Nanobody swaps against twitching motility protein PilT

The target is twitching motility protein PilT: MRRVLLDANALMMPVEVGVRVFDELDRLLGSPSPDAAAGRPPNSSGASRAPIQPGGAATSVESGTAADSGIDGVTLLVPEAVVAELDRLSTGNGAAGTAASVGADLARERCRELDHDASYADDAVCELATDPREVIDYVCTNDRELRERLGARGVPVICLRGHAQLTIQNP

The starting nanobody, numbered sequentially along its chain, is: EVQLVESGGGLVQAGGSLRLFCAASGFTVGDYATAWLRQAPGKRREWVALIYVSGRTYYADSVKDRFTISRDNAKNTVSLQMNSLKPEDTAIYFCARKDDEDFGLWGQGTQVTVSS

A model of the two together, with the target as the first chain:
């Protein structure tokens, strides 16, 4: 079970860079379903099989509204401040506005939103990534300053390598 | 069938050492993050240490440099080496597995008592 926290630029990559972010996360971290299926307790409370919000929303394999990454063994997470940042950027003109609009849709379709105390998105990423209760295994971001802040705190980062791939940088 | 069982608790003098074990059954311990938490009498449960799937570790400030969490995949266990024990380390220690949303699988706890 891997828990990946995404910032805004990671969610904008499919439009801005053409990276297949979810396919790349699957390649780096995915398991062919053994943990997703077998790690679900058979008779746990409703929690592990608890309805992820049934919405019929067209995630690739899940009818929930916000909790299915589409990647076995991987949970995608996003700070509320990052979704707010994407919504704000999506009102802008040009390619960046389009990338932010798509990124916000992807966040709502593929990620679980996390609450936090920080107001700004990069501060929220650091707060959540260092919170032991959230158990963030990786942060996906290309922001150089954010990568340096996370590295200083021992948090592994997934970022672009070359023009079409993601890679893991361990601190 | 899926369970965690703690062991290794006991009475120890201040300055001493103790090693706790968390044995996993029904799943592979290396596939999940595992935490140690503790609860002292009259206090809320607090985080002590965490080992991530990657092997990265986290420690509460109060135990940093004195406690070491480790995982033994061959024995399917997570352990907590506790050195330089203080009376304030007296608590029931629990291991827990991170499930998708929360820590949904817990052991029964093991008592650690540090005497002056």
């Amino acid at each position: 079970m891997r828990r990946v926290l995404l910032d805004a630029n990671a969610l904008m990559m499919p439009v801005e860079v053409g990276v297949r972010v979810f396919d790349e996360l699957d390649r780096l971290l995915g398991s062919p379903s053994p943990d997703a299926a077998a790690g679900r307790p058979p008779n746990s409370s409703g929690a592990s099989r608890a309805p992820i919000q049934p919405g019929g929303a067209a995630t690739s394999v899940e009818s929930g509204t916000a909790a299915d990454s589409g990647i076995d063994g991987v949970t995608l997470l996003v700070p509320e401040a990052v979704v707010a940042e994407l919504d704000r950027l999506s009102t802008g003109n040009g390619a960046a506005g389009t990338a932010a609009s798509v990124g916000a849709d992807l966040a709502r379709e593929r990620c679980r939103e996390l609450d936090h105390d920080a107001s700004y998105a990069d501060d929220a990423v650091c707060e959540l990534a260092t919170d032991p209760r959230e158990v963030i295994d990786y942060v996906c971001t290309n922001d150089r300053e954010l990568r340096e802040r996370l590295g200083a705190r021992g948090v592994p980062v997934i970022c672009l390598r070359g023009h079409a791939q993601l890679t893991i940088q361990n601190p | 069938e899926v369970q965690l069982v703690e062991s290794g608790g006991g009475l120890v003098q201040a300055g001493g050492s103790l090693r706790l074990f968390c044995a996993a059954s029904g799943f592979t311990v290396g596939d999940y993050a595992t935490a140690w938490l503790r609860q002292a009498p009259g206090k809320r449960r607090e985080w002590v240490a965490l080992i991530y799937v990657s092997g990265r570790t986290y420690y509460a400030d109060s135990v940093k440099d004195r406690f070491t969490i480790s995982r033994d995949n061959a024995k399917n266990t997570v352990s907590l080496q506790m050195n330089s024990l203080k009376p304030e380390d007296t608590a029931i220690y629990f291991c827990a597995r991170k499930d998708d949303e929360d820590f949904g699988l817990w052991g029964q706890g093991t008592q650690v008592t540090v005497s002056s």

Every structure and binding effect described here is computed rather than measured.

The first candidate makes two swaps in the nanobody's CDR3, p.Lys98Gly and p.Asp100Val. In the starting design, the initial reference, Lys98 lies against target Arg3 and Val135 and hydrogen-bonds to the Arg133 backbone, while Asp100 hydrogen-bonds to target Arg3 and Thr75. With both applied, binding is predicted to be greatly reduced. No reliable pose emerges. Losing polar contacts may be responsible, but neither swap can be singled out.

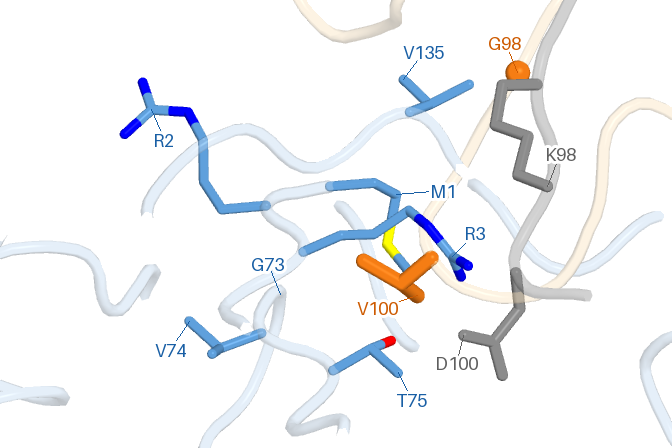
The p.Lys98Gly and p.Asp100Val swaps overlaid on the reference pose near target Arg3, Thr75 and Val135, with old side chains gray, new ones orange and target residues blue. Throughout, dashed lines are the polar contacts of just the one model drawn; the discussion ignores those that don't recur across predictions.

The next candidate combines p.Tyr52Phe and p.Val53Ile in CDR2 with p.Lys98His. Tyr52 rests on target Val135, Ile136 and Asp137, Val53 touches target Arg2, and Lys98 sits near the target's like-charged Arg3. Within the binder, these changes greatly increase predicted affinity, and this becomes the reference.

Phe52 and Ile53 keep their predecessors' partners, and His98 still touches target Arg3 and Val135 but lacks the Arg133 bond. Binder Asp100 gains a salt bridge to Arg3 and packing against Thr75, and binder Arg56 bonds to the Gly154 backbone, while CDR1 loses contacts with target Met1. Relief of charge repulsion is a plausible reason, though the three swaps are not tested separately.

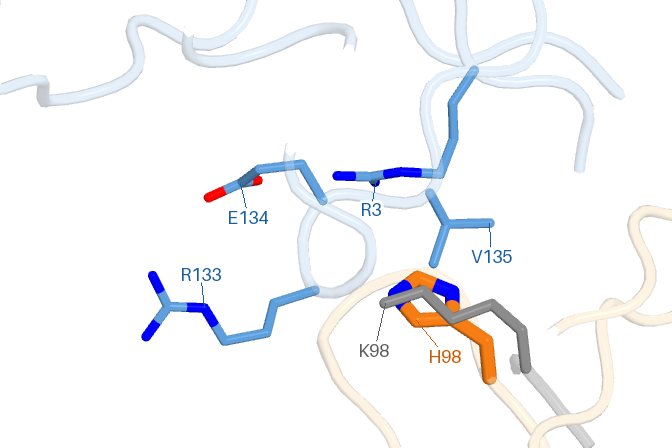
The p.Lys98His swap beside target Arg3, Arg133 and Val135.

In CDR2, p.Leu50Val is paired with p.Arg56Asp. Leu50 touches target Pro132, while Arg56 hydrogen-bonds to the target backbone at Ile136 and Gly154 and leans on Pro156. Looking at this pair, the computed binding verdict is strongly unfavorable. The nanobody cannot be placed with confidence. A short, acidic aspartate probably cannot replace arginine as a hydrogen-bond donor, although the smaller residue at 50 may also matter.

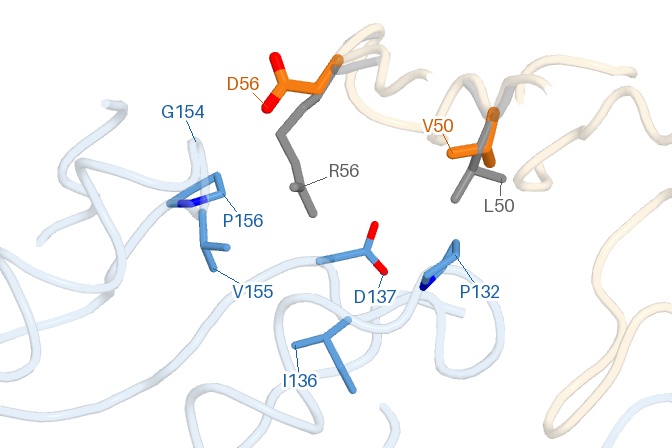
The p.Leu50Val and p.Arg56Asp swaps overlaid on the reference pose near target Pro132, Ile136 and Gly154.

The p.Asp99Asn swap removes a charge from a CDR3 residue with no consistent target contact. For this variant, we'd expect binding on par with that of the reference, which stays in place. Asn99 finds no lasting partner either, though the pose moves and binder Asp31 regains a backbone hydrogen bond with target Met1. This charge seems to matter little.

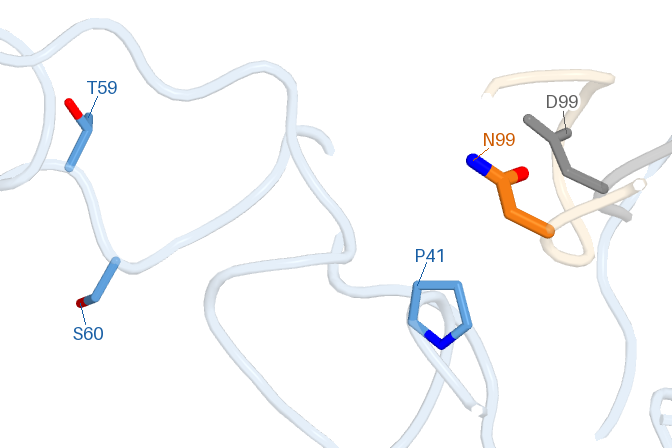
The p.Asp99Asn swap with target Pro41, Thr59 and Ser60.

Another candidate joins p.Thr34Val in CDR1 to p.Tyr58Ser in CDR2. Thr34 has no stable partner on the target, and Tyr58 rests against target Pro132. This variant will presumably show stronger binding than the reference in the model, and both swaps are carried forward. Neither new residue engages the target steadily, and framework Trp47 loses its contact with target Arg133. The contacts do not explain the gain.

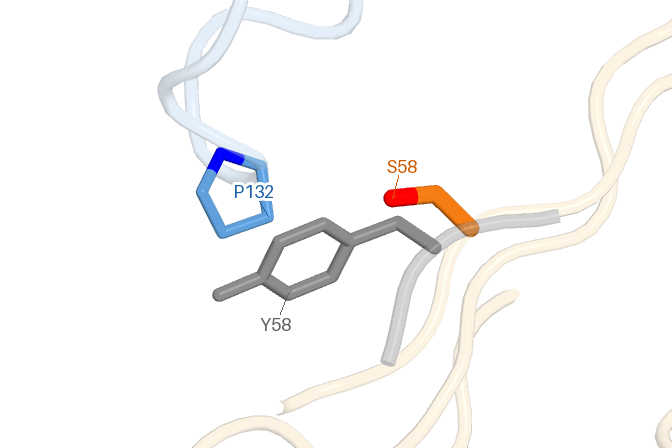
The p.Tyr58Ser swap beside target Pro132.

The swaps p.Gly26Phe, p.Leu50Phe and p.Asp100Glu span all three CDRs. Gly26 makes no regular contact, and Leu50 only grazes target Pro132. Asp100 now forms salt bridges and backbone hydrogen bonds with target Arg3 and Arg112, hydrogen-bonds to Thr75 and touches Met1. With the three applied, binding is predicted to be sharply reduced. No dependable pose results. Every swap adds bulk, so crowding is possible, but its source cannot be assigned.

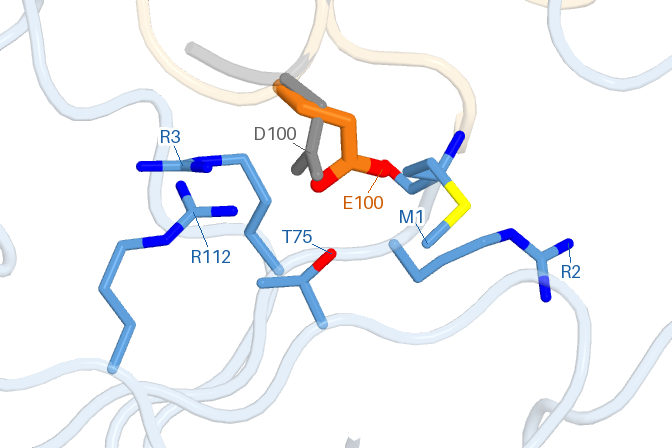
The p.Asp100Glu swap overlaid on the reference pose near target Arg3, Thr75 and Arg112.

Next, p.Asp31Met and p.Asp100Trp replace two acids with hydrophobic residues. Asp31 in CDR1 brushes target Met1 and Pro34, while Asp100 holds target Arg3, Thr75 and Arg112. Together, the changes greatly decrease the binder's modelled affinity. The placement is too uncertain for new contacts to be read. Tryptophan cannot form aspartate's salt bridges, a likely cost, though Met31 may contribute too.

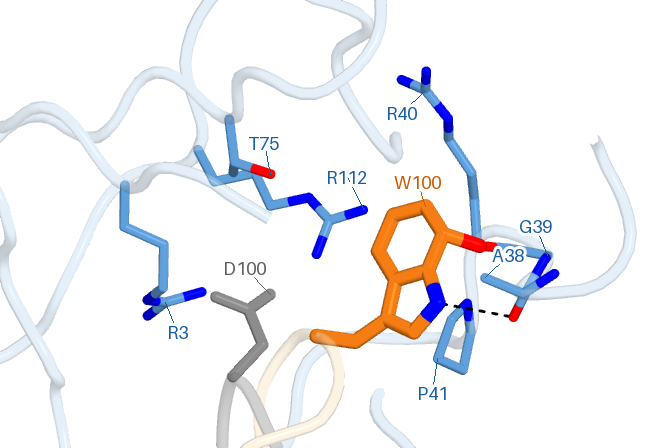
The p.Asp100Trp swap with target Arg3, Arg40, Thr75 and Arg112.

The pair p.Phe52His and p.Phe103Ser alters two rings that meet target Val135, one from CDR2 and one from CDR3. Phe52 also covers target Ile136 and Asp137. Here the predicted binding verdict is strongly unfavorable. The model settles on no convincing arrangement, perhaps because two smaller, more polar residues give Val135 too little hydrophobic cover.

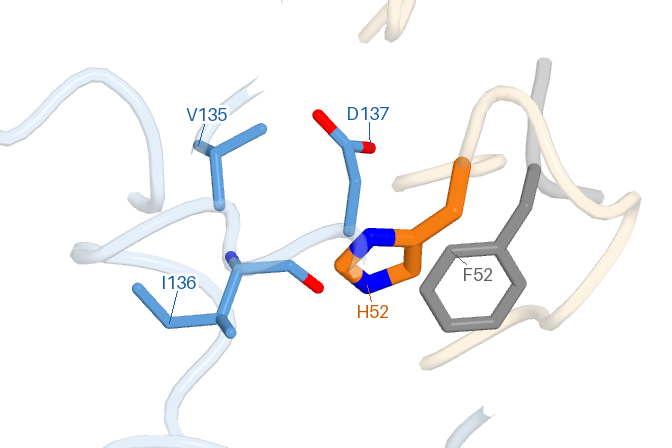
The p.Phe52His swap beside target Val135, Ile136 and Asp137.

The single swap p.Phe103Trp enlarges the CDR3 ring that lies on target Val135. For this variant, we'd expect binding to be weaker than the reference's. Trp103 still reaches Val135, but the nanobody sits differently, which suggests that the double ring fits only at a cost to the surrounding interface.

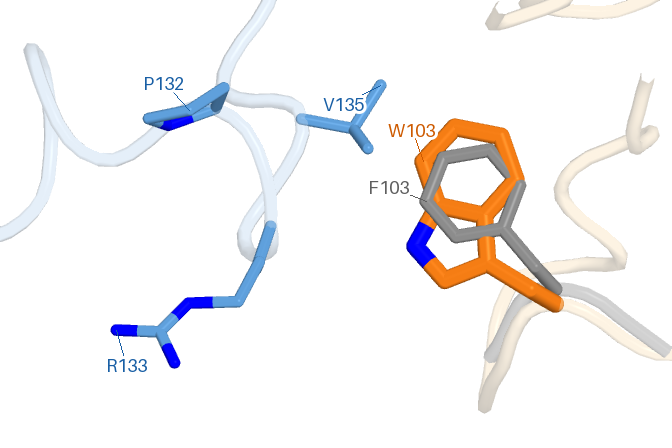
The p.Phe103Trp swap near target Pro132, Arg133 and Val135, with the old binder overlaid on the new pose.

The following candidate carries p.Asp31Gly and p.Tyr32Arg in CDR1 and p.Ser54Tyr in CDR2. The old residues only skim the target: Asp31 at Met1 and Pro34, Tyr32 at Ala38, and Ser54 at Tyr138. The variant is expected to show much weaker binding than the reference.

Tyr54 lies against target Arg2 and hydrogen-bonds to it, while Gly31 and Arg32 make no lasting contact. The pose changes, bringing binder Glu101 against target Arg112, and binder Asp100 loses its Arg3 salt bridge and its hold on Thr75. Those losses probably outweigh the additions.

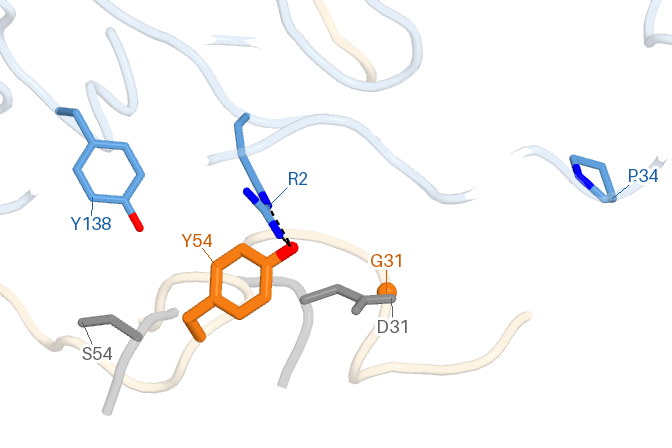
The p.Ser54Tyr and p.Asp31Gly swaps with target Arg2, Pro34 and Tyr138.

The p.Ile53Asn swap puts a polar amide where isoleucine leans on target Arg2. With it applied, binding is predicted to be reduced. Asn53 keeps the contact and adds a hydrogen bond to Arg2, but the pose moves. A nonpolar side chain may suit arginine's long hydrocarbon stem better than an amide that must shed water to bind.

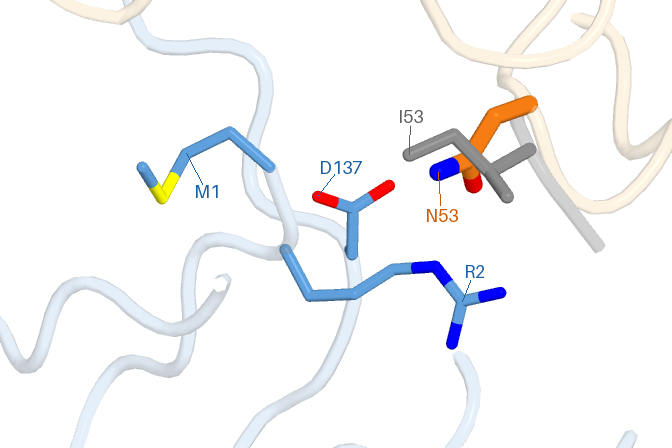
The p.Ile53Asn swap near target Met1, Arg2 and Asp137.

At the same position, p.Ile53Lys replaces the branched side chain touching target Arg2 with a long, basic one. The change greatly decreases the binder's computed affinity. Lys53 places a positive charge close to Arg2, and binder Asp100 loses its packing against target Thr75 and its backbone hydrogen bond with Arg112. Repulsion likely unsettles the interface beyond CDR2.

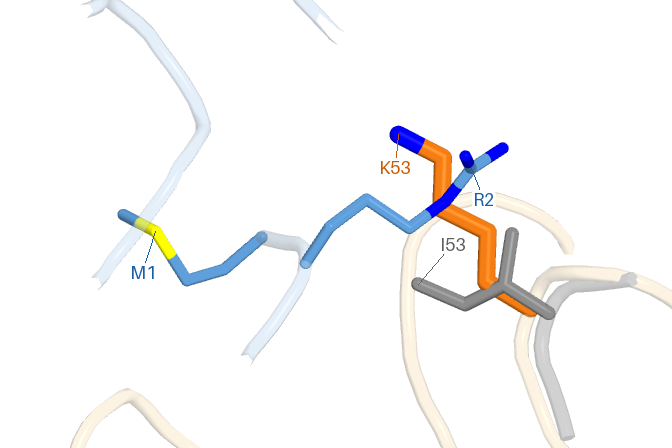
The p.Ile53Lys swap beside target Met1 and Arg2.

The p.Arg56Leu swap changes the CDR2 residue that bonds to the target backbone at Ile136 and Gly154 and touches Pro156. Looking at this swap, the modelled binding verdict is strongly unfavorable. No trustworthy pose is found. Leucine's side chain, like the aspartate tried earlier, cannot donate hydrogen bonds, so arginine's reach and donor groups appear important.

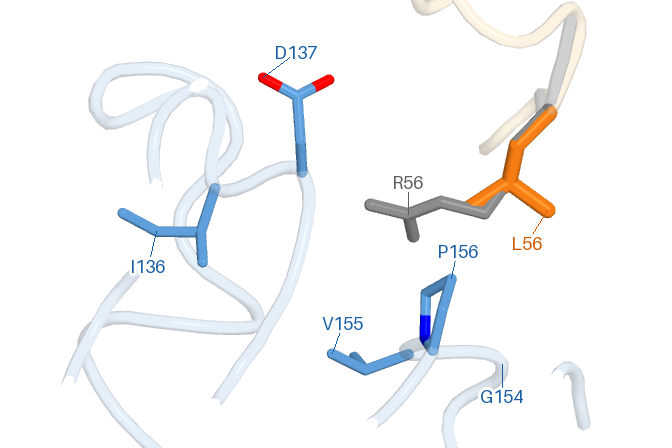
The p.Arg56Leu swap overlaid on the reference pose near target Ile136, Gly154 and Pro156.

In p.Asp100Tyr, an aromatic ring replaces the acid that links target Arg3, Thr75 and Arg112. We'd expect this variant's binding to be far weaker than the reference's. In an altered pose, Tyr100 lies against target Met1 and Arg40, and binder Glu101 touches target Arg112. This packing apparently cannot make up for the lost salt bridges and hydrogen bonds.

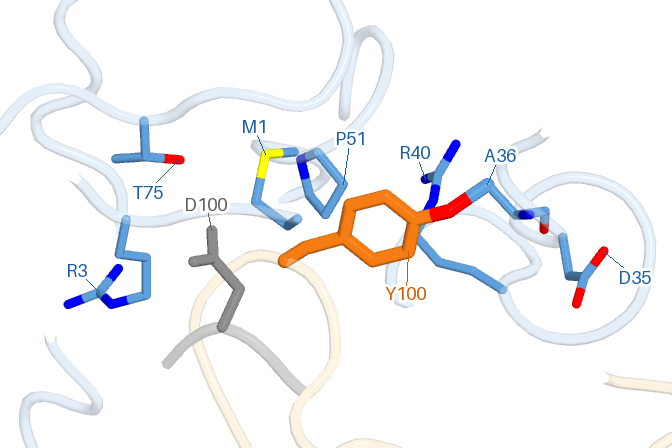
The p.Asp100Tyr swap with target Met1, Arg3, Arg40 and Thr75.

The p.Phe103Tyr swap adds a hydroxyl to the CDR3 ring resting on target Val135. The variant is predicted to show stronger binding than the reference and takes its place. Tyr103 trades the Val135 contact for a hydrogen bond to the target's Pro132 backbone, and binder His98 gains one to the Arg133 backbone. Tyrosine seems to offer a well-placed donor without the bulk of tryptophan.

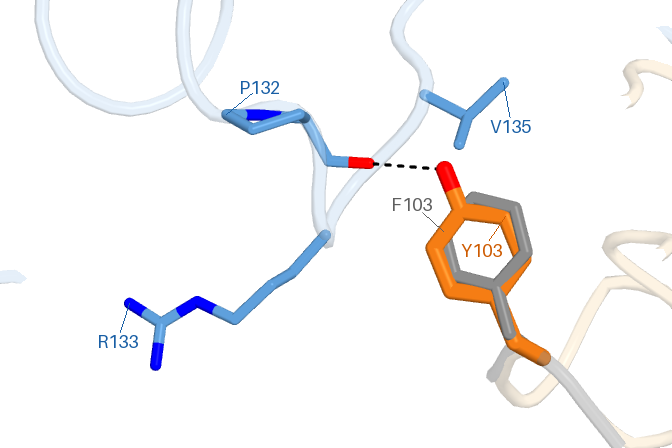
The p.Phe103Tyr swap beside target Pro132, Arg133 and Val135.

On its own, p.Asp100Glu lengthens by one carbon the acid that contacts target Met1, Arg3, Thr75 and Arg112. With it applied, binding is expected to be reduced. Glu100 keeps the Met1 contact and the backbone bond with Arg3 but loses the salt bridges and the bonds to Thr75 and Arg112, while binder Glu101 comes against Arg112. The site appears to depend on side-chain length as well as charge.

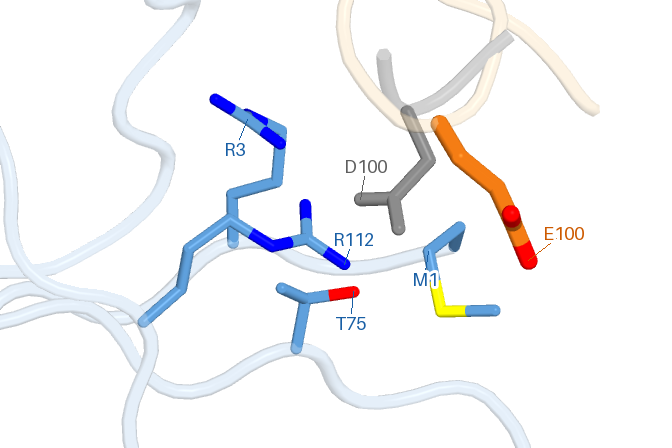
The p.Asp100Glu swap with target Met1, Arg3, Thr75 and Arg112.

The best design overall carries p.Thr34Val, p.Tyr52Phe, p.Val53Ile, p.Tyr58Ser, p.Lys98His and p.Phe103Tyr. It has a confidently modelled interface and is predicted to bind far better than the starting nanobody.

Its sequence is: EVQLVESGGGLVQAGGSLRLFCAASGFTVGDYAVAWLRQAPGKRREWVALIFISGRTSYADSVKDRFTISRDNAKNTVSLQMNSLKPEDTAIYFCARHDDEDYGLWGQGTQVTVSS

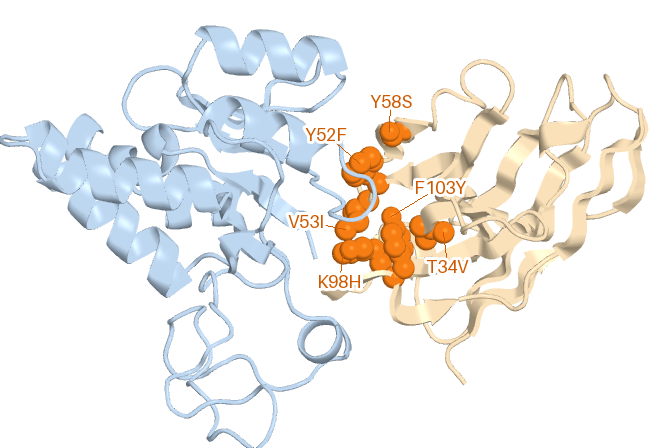
The whole final complex, with the target pale blue, the binder pale orange and side chains that differ from the start as orange spheres.

Against PilT, the predictions favor a binder that grips both the basic strand residues and the loop from Pro132 to Asp137. They favor aspartate at binder position 100, pairing with target Arg3 and Arg112, and arginine at 56, reaching the target backbone at Ile136 and Gly154. Tyrosine is preferred at 103 to bond with target Pro132, which framework Trp47 also touches, and nonpolar isoleucine at 53 to lie along target Arg2. Phe52 over the target loop and His98 beside target Arg3 complete the interface, although their benefit is seen only together with Ile53.

The predictions disfavor a positive charge next to target Arg2, a longer or uncharged residue at 100, a double ring at 103 and the loss of Arg56. They also argue against new contacts at the edge of the interface that come at the expense of those made by Asp100.